Side-chain swaps in a minibinder against a putative bacterial hydrolase

A tryptophan in a loop, next to an arginine, marked the binding site on the target, a putative hydrolase or acyltransferase of the alpha/beta hydrolase superfamily from Gammaproteobacteria. The rest of the site was helical. Every structure and binding outcome below was computed, and none was measured.

Target sequence: MTTSPTPKPSLVLLCGLLSDELVWQDIADSLHDIATISILNFRGFDSITTMAEHLLATTTGTICVAGHSMGGRVALEAYRLAPQRIYKMALLNSGMHPRKEKETAGRQQLLTLAAEQGMSAVADTWLPPMVGPAGQQNETLMTSLKQMVCRYSVQDFQKQITALLNRPDAQPLLSQITIPTLLICGEADRWSPVAQHQEMAACLPDSHLIALANCGHMSTIESPQEISQAFRNWLT

Starting binder: MRRRKLTKKERRRMEVIVQIMMDEMPGDLAEIAEFLKEIVESMSENNPDRRIYAYAYEYFRDEYYEYLRRR

A model of the two together, with the target as the first chain:
């Protein structure tokens, strides 16, 4: 019997664009028995690299990191900066490629909408495509997500868009990530689709990919129980 | 019965949806139209944003029909 006096691993959960602790809370609550958990949102940051530096500066020793969407790019950047600090990684609804050629125009349209009509209009315009069909019918979920987006100022939204548009190219890094890496995506996610995660898995030496049925881009709040179980397996 | 017309603010939101789908969504015009149709069908009939998404769906449906007509 291993009655372990060993401290529980440190798990840091990283939020994506326009997100905060809301999207991770159910998962964090479910894993307290096996990990010491913190949640980071990146309100006020305009660079993926400074987000990653903040993660590393506010933690000590080796950590497990799980990043959702933009937060996955932060996890990758943190590994690039300090690979010895991270001993397990999870990437949810994320990607590895730098900015696409047309991405600037689309994101500028959302920022212009924010300036003209406020963050409530951004939430109403941006969220429905992000959530799978079952989640879209869940009025409590959609209201909570809208409230979360509306907690962001237009200025903080612009900072996070700047961070995404200037994000590092993480593709060359993936073959160097030898630590156990869990990939999670939603089958209904049109923004970060299953095929994109299959591409990432093919580059990673030690990976496991889970595609969640009936789940969109906001996987951590759409399918928290399935992700919690995957995290238990990944952490132990 | 035809949908009520969009207000100026609602039309601006519809135009933003159309631009985002054109620039960032994978797939051809028919695939984008089908995605937007699924979003509309997932929304309750009382959802005020349903009409905005329905007009965005019709934009891509009509563009696809026009593409087929020109062939």
């Amino acid at each position: 019997m291993t009655t372990s006096p060993t401290p529980k691993p440190s798990l840091v959960l990283l939020c994506g664009l326009l997100s905060d602790e809301l999207v991770w809370q159910d998962i964090a609550d479910s894993l307290h028995d096996i990990a010491t958990i913190s949640i980071l949102n990146f309100r006020g940051f305009d660079s993926i690299t400074t987000m990653a530096e903040h993660l590393l500066a506010t933690t000590t020793g080796t950590i497990c990191v799980a990043g959702h969407s933009m937060g996955g790019r932060v996890a990758l950047e943190a590994y690039r900066l300090a690979p010895q600090r991270i001993y397990k990684m999870a990437l949810l609804n994320s990607g590895m490629h730098p900015r696409k050629e047309k991405e600037t125009a689309g994101r500028q349209q959302l920022l212009t909408l924010a300036a003209e009509q406020g963050m409530s209009a951004v939430a109403d315009t941006w969220l429905p495509p992000m959530v799978g069909p079952a989640g879209q019918q869940n009025e409590t979920l959609m209201t909570s997500l809208k409230q979360m987006v509306c907690r962001y100022s237009v200025q903080d939204f612009q900072k996070q868009i700047t961070a995404l548009l200037n994000r590092p190219d993480a593709q060359p890094l993936l073959s160097q990530i030898t630590i156990p890496t869990l990939l999670i995506c939603g089958e209904a996610d049109r923004w970060s689709p299953v095929a994109q995660h299959q591409e990432m898995a093919a580059c990673l030496p030690d990976s496991h990919l889970i595609a969640l049925a009936n789940c969109g881009h906001m996987s951590t709040i759409e399918s928290p129980q399935e992700i919690s179980q995957a995290f238990r397996n990944w952490l132990t | 019965m035809r949908r009520r017309k969009l207000t100026k603010k609602e039309r601006r939101r519809m135009e933003v949806i159309v631009q985002i789908m054109m620039d960032e969504m994978p797939g051809d015009l028919a695939e984008i139209a089908e995605f937007l149709k699924e979003i509309v069908e997932s929304m309750s009939e009382n959802n005020p944003d349903r009409r905005i998404y329905a007009y965005a769906y019709e934009y891509f449906r009509d563009e696809y029909y026009e593409y087929l007509r020109r062939r």

The binder's first helix lay along target residues Q109 to T125 and reached the tryptophan, W191, while its second and third helices met P128 and P129. Residues numbered above 100 belong to the target, and all others to the 71-residue binder. Each mutant was compared with its parent, the best design at that point.

1. K9->E and V16->I altered helix 1, where K9 hydrogen-bonded to the backbone of target Q117 and V16 nestled among Q109, L110, L113 and T125. There was reason to expect weaker binding from this mutant, and it was dropped. E9 lost the hydrogen bond and I16 lost T125, so either a missing polar contact or a poorer fit could have been responsible.

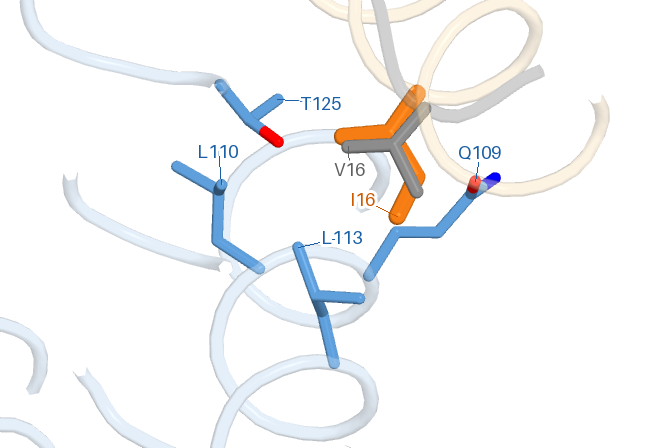
V16->I beside target Q109, L110, L113 and T125, with the old side chain gray, the new one orange and the target blue. Each close-up shows one of several predicted models, with close polar atoms joined by dashes; the text goes by what most predictions agree on, which may be fewer bonds.

2. R13->S and F35->E replaced an arginine that touched L113 and hydrogen-bonded to D124 and T125, and a helix 2 phenylalanine resting on P129 and R190. Predicted binding deteriorated sharply, and the parent stood. S13 only grazed the target, while E35 formed a salt bridge with R190 but left P129. The ion pair apparently could not replace the lost packing and hydrogen bonds.

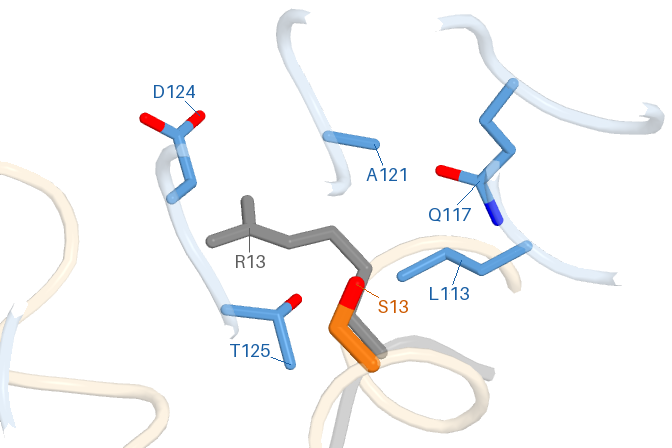
R13->S with target L113, Q117, A121, D124 and T125.

3. V16->N and I39->Y changed the valine by L113 and a helix 2 isoleucine lying on P129. The swaps rendered the binder far less potent in prediction and were discarded. N16 hydrogen-bonded to Q109 but gave up the valine's packing, probably a poor trade beside two leucines. Y39 kept P129 and bonded to the backbone of P128, leaving its role unclear.

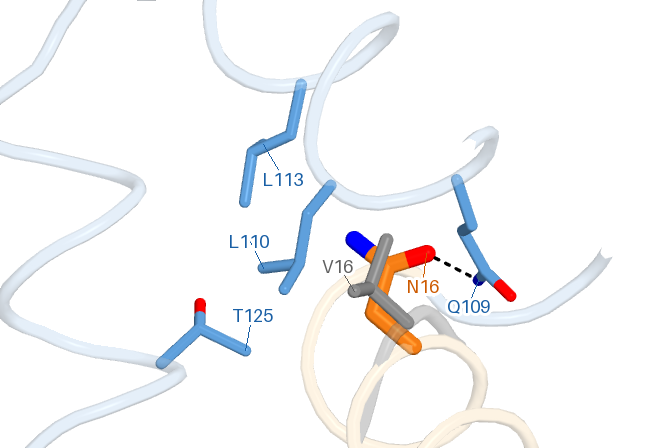
V16->N with target Q109, L110, L113 and T125.

4. F35->M and E38->D removed the ring covering P129 and R190 and shortened a glutamate that brushed R190. This pair was expected to weaken the complex and was not kept. M35 reached only R190, and D38 made no lasting contact. A flexible chain may have covered the proline less well than a flat ring.

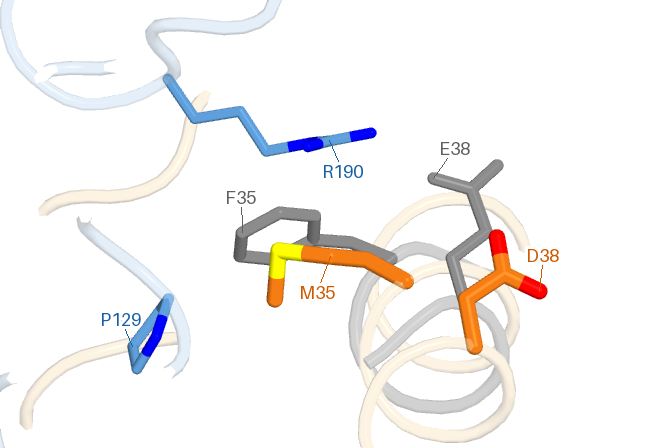
F35->M and E38->D with target P129 and R190.

5. R13->M and D23->K exchanged the arginine bonded to D124 and T125, and an aspartate late in helix 1 that scarcely met K102, A105 and G106. The modelled interface was plausibly more stable, and this mutant became the parent. M13 lay against L113, A121 and D124, while K23 settled onto the residues the aspartate had skimmed. Both long side chains offered nonpolar surface, but their contributions could not be separated.

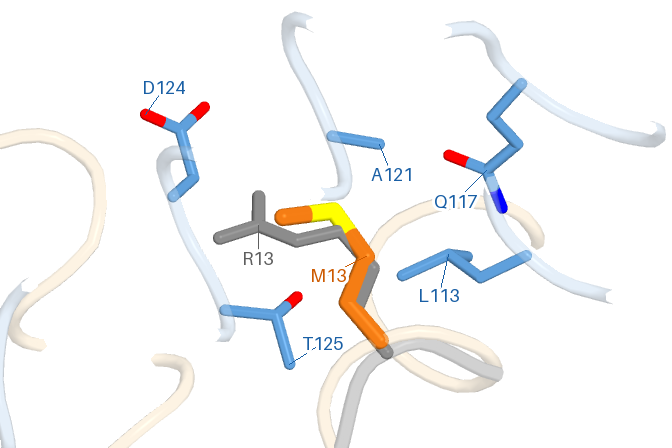
R13->M with target L113, Q117, A121, D124 and T125.

6. M13->N and F35->Q put amides in place of the methionine on L113, A121 and D124 and the ring on P129 and R190. The mutant was predicted to underperform the parent by a wide margin and was set aside. Both amides made only glancing contact, suggesting that at least one of these patches needed a larger or less polar partner.

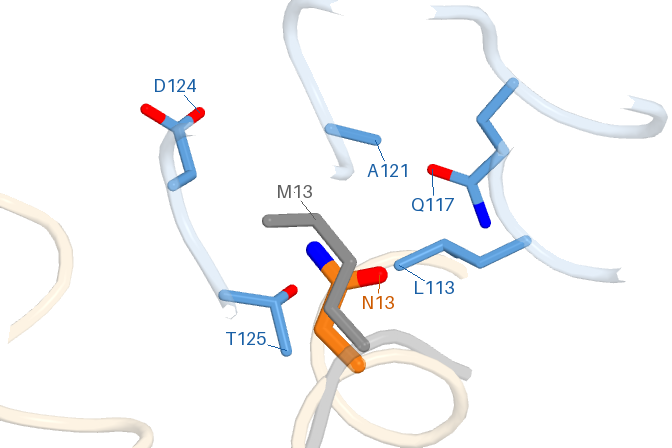
M13->N with target L113, Q117, A121, D124 and T125.

7. M13->R and D49->V restored arginine at the L113 and A121 patch and removed a helix 3 aspartate close to the like-charged D124. There was reason to expect neither stronger nor weaker binding, so the parent remained. R13 touched L113 and A121, hydrogen-bonded to Q117 and formed a salt bridge with D124, which V49 also touched. Arginine's long stem may have substituted for methionine, although the swaps could have offset each other.

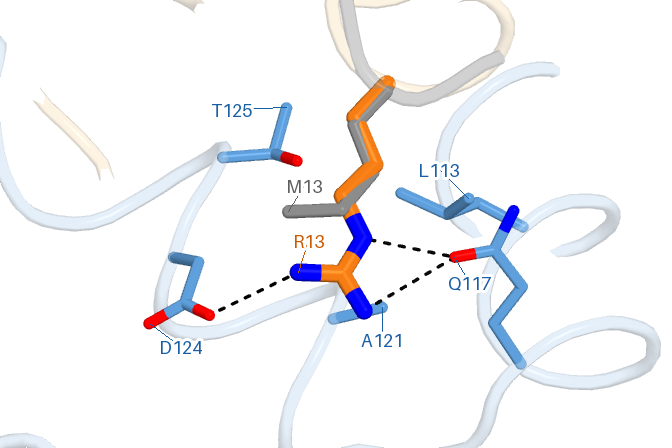
M13->R with target L113, Q117, A121, D124 and T125.

8. V16->I and E38->D enlarged the valine on Q109, L113 and T125 and shortened the glutamate, which in this parent formed a salt bridge with R190. Computed binding deteriorated, and neither swap was retained. D38 seemed too short to reach R190. I16 again lacked T125, and M13 lost L113, hinting that the extra carbon disturbed the seating of helix 1.

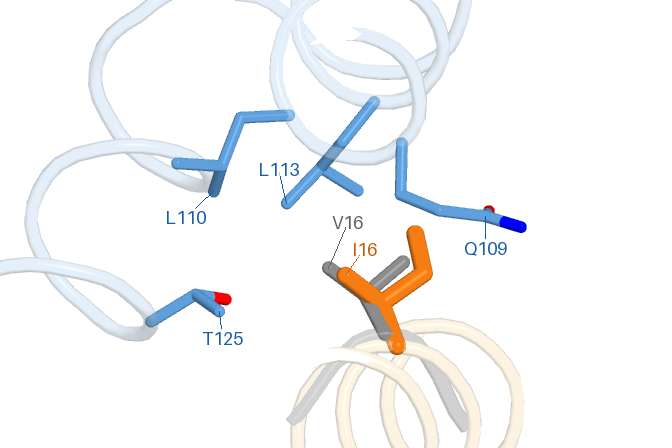
V16->I with target Q109, L110, L113 and T125.

9. R12->L and I20->S changed two helix 1 residues, an arginine paired with E116 and an isoleucine against L110 and W191. They rendered the binder much less potent in the model and were dropped. L12 traded the salt bridge for packing on L113 and E116, whereas S20 left L110 and hardly reached W191. Lost hydrophobic bulk at position 20 was a likely cause, though it was not isolated.

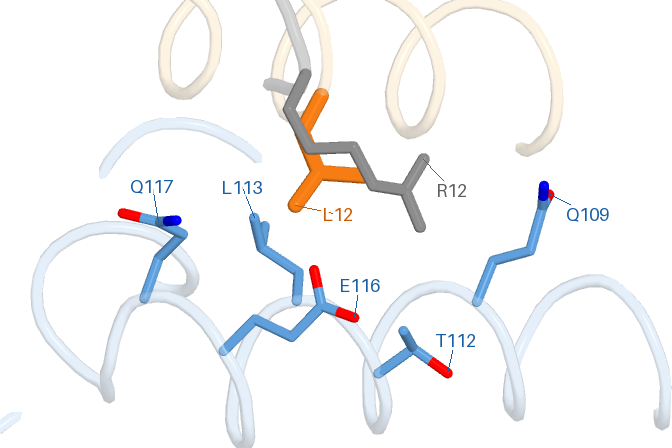
R12->L with target Q109, T112, L113, E116 and Q117.

10. Q19->N and I39->H replaced a helix 1 glutamine touching Q109 and the isoleucine over P128 and P129. The pair was expected to weaken the complex greatly and was not adopted. The mutant could not be placed reliably on the target, so no contacts could explain the result.

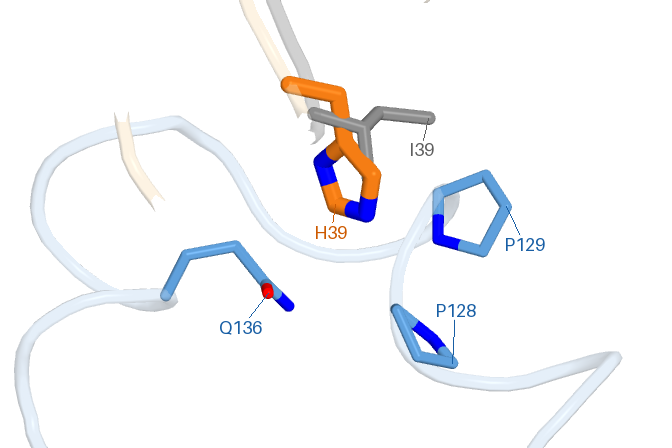
I39->H with target P128, P129 and Q136.

11. R12->V and I39->L again altered the partner of E116 and the residue over the prolines. The predicted interface was about as stable as before, and the parent was kept. L39 held both prolines and added Q136, while V12 merely brushed L113 and Q117. The E116 salt bridge thus looked dispensable, which pointed toward I20->S as the larger liability in mutant 9.

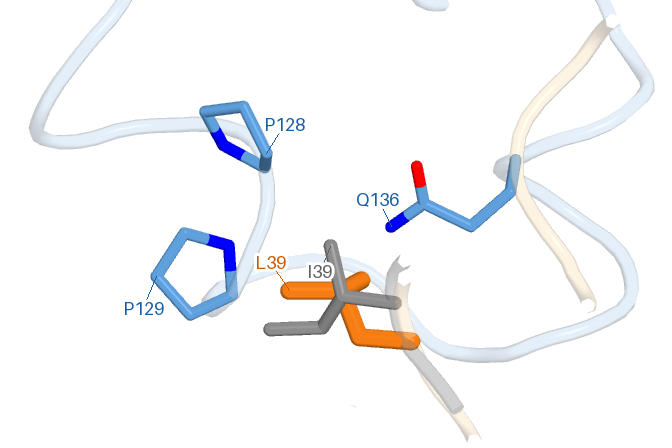
I39->L with target P128, P129 and Q136.

12. V16->I and P26->S changed the valine on Q109, L113 and T125 and a loop proline at the edge of R190. The mutant fell far below the parent in predicted binding and was discarded. I16 again missed T125, M13 lost L113, and M25 lost W191. S26 had no stable contact, and removing the rigid proline may have loosened the loop.

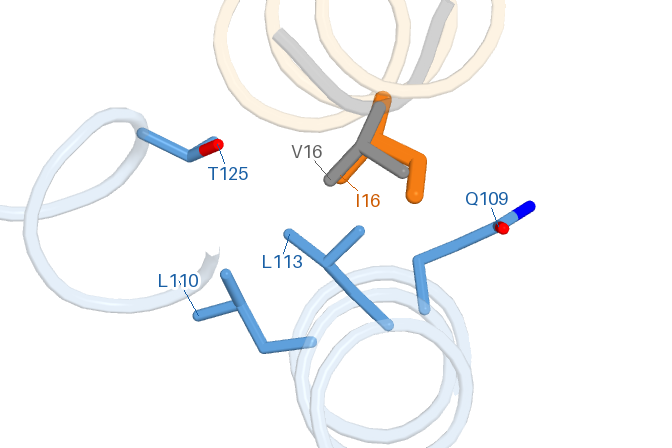
V16->I with target Q109, L110, L113 and T125.

13. E24->M and S44->P replaced a glutamate late in helix 1, which touched W191 and hydrogen-bonded to the backbone of R107, and a loop serine barely reaching E139. There was reason to expect stronger binding, and both swaps entered the new parent. M24 packed against G106, R107 and W191, and M21 also gained W191. Nonpolar cover plausibly suited the tryptophan better than a charge did. P44 stayed peripheral but might have helped by stiffening its loop.

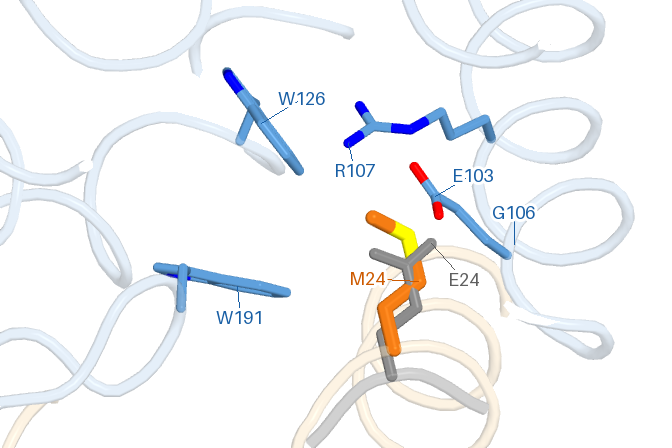
E24->M with target E103, G106, R107, W126 and W191.

14. Q19->E and Y53->F altered the glutamine on Q109 and a helix 3 tyrosine that bonded to the backbones of D124 and T125 while covering T125, P128 and P129. Predicted binding remained comparable, so the parent stayed. E19 still touched Q109, and F53 kept the packing without the hydrogen bonds, suggesting that the ring mattered more than its hydroxyl.

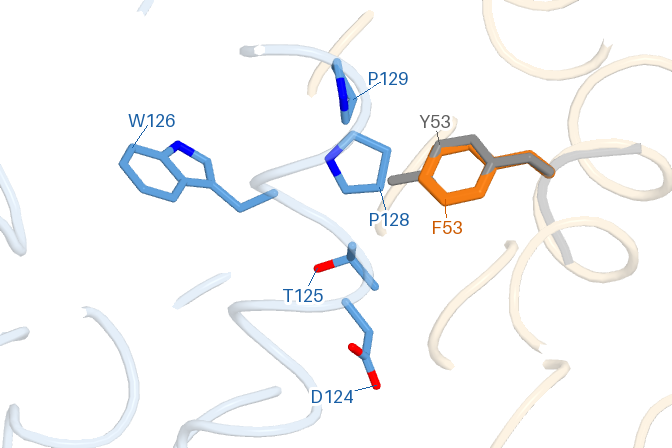
Y53->F with target D124, T125, W126, P128 and P129.

15. R12->E and M13->I changed the arginine bonded to Q109 and E116 and the methionine now on A121, D124 and T125. The swaps left the binder neither more nor less potent in prediction and were not carried forward. E12 hydrogen-bonded to Q117 despite sitting near the like-charged E116, and I13 packed against L113 and A121. Charge at position 12 again seemed to matter little.

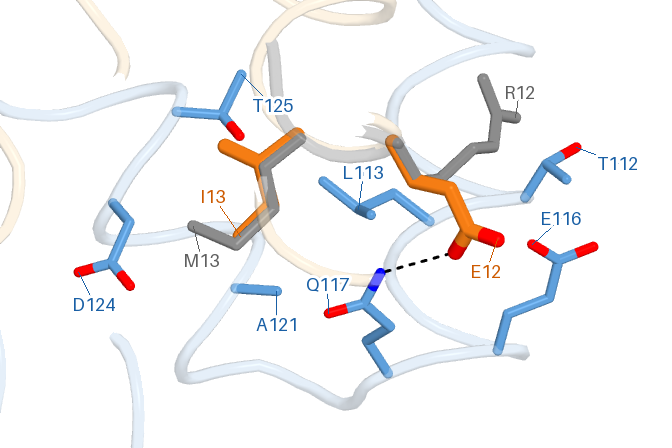
R12->E and M13->I with target T112, L113, E116, Q117, A121, D124 and T125.

16. M24->W and S42->T enlarged the methionine on G106, R107 and W191 and a helix 2 serine that touched P133 and Q136 and bonded to the backbone of Q137. These swaps were expected to weaken the complex and were dropped. W24 additionally reached E103 and L110, but K23 lost K102 and M25 lost W191, perhaps through crowding. T42 lost the hydrogen bond, which offered another explanation.

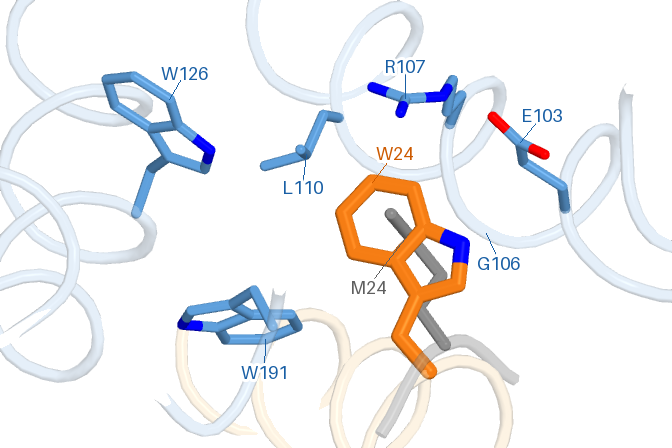
M24->W with target E103, G106, R107, L110, W126 and W191.

17. M13->Y and I39->F put rings in place of the methionine on A121, D124 and T125 and the isoleucine on the prolines. The modelled interface was plausibly as stable as before, and the parent was retained. Y13 added L113 and F39 added Q136, but K9 left Q117 and M43 left P128, so gains and losses may have cancelled.

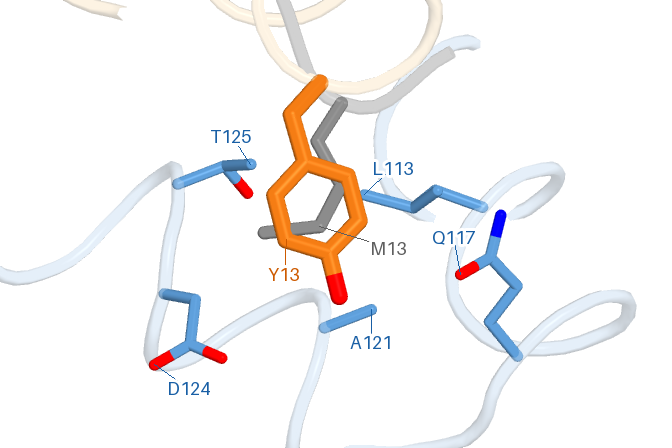
M13->Y with target L113, Q117, A121, D124 and T125.

The best design was mutant 13, carrying R13->M, D23->K, E24->M and S44->P. Its interface was predicted with confidence, and it was expected to bind more strongly than the starting design.

Final binder: MRRRKLTKKERRMMEVIVQIMMKMMPGDLAEIAEFLKEIVESMPENNPDRRIYAYAYEYFRDEYYEYLRRR

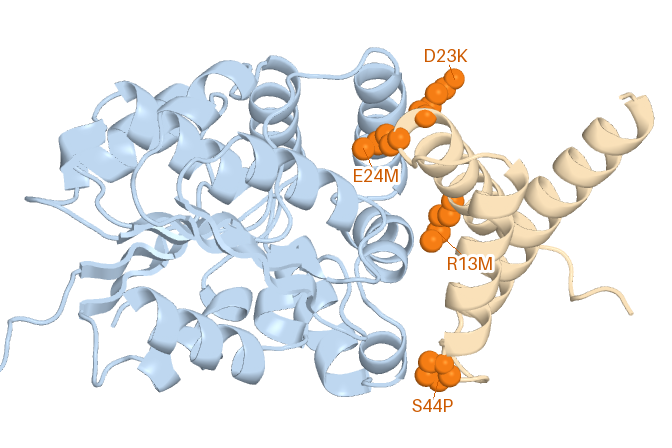
The final complex, with the target pale blue, the binder pale orange and side chains differing from the start as orange spheres.

Because every mutant carried two swaps, preferences at single positions remained inferences. Overall, the predictions favored well-fitted nonpolar packing over added polar bonds. On helix 1, they favored a sizeable side chain at 13 (methionine, arginine, isoleucine or tyrosine), valine at 16 against target Q109 and L113, isoleucine at 20 against L110, lysine at 23 by K102, and methionine at 24 against W191. Around target P128, P129 and R190, they favored phenylalanine at 35, glutamate at 38, isoleucine, leucine or phenylalanine at 39, and an aromatic ring at 53. Position 12 tolerated even charge reversal.

The swaps to avoid were those seen only in mutants with weaker predicted binding: small polar residues at 13, 16 or 20, extra bulk at 16 or 24, any tested replacement of F35, a shorter acid at 38, and polar rings at 39.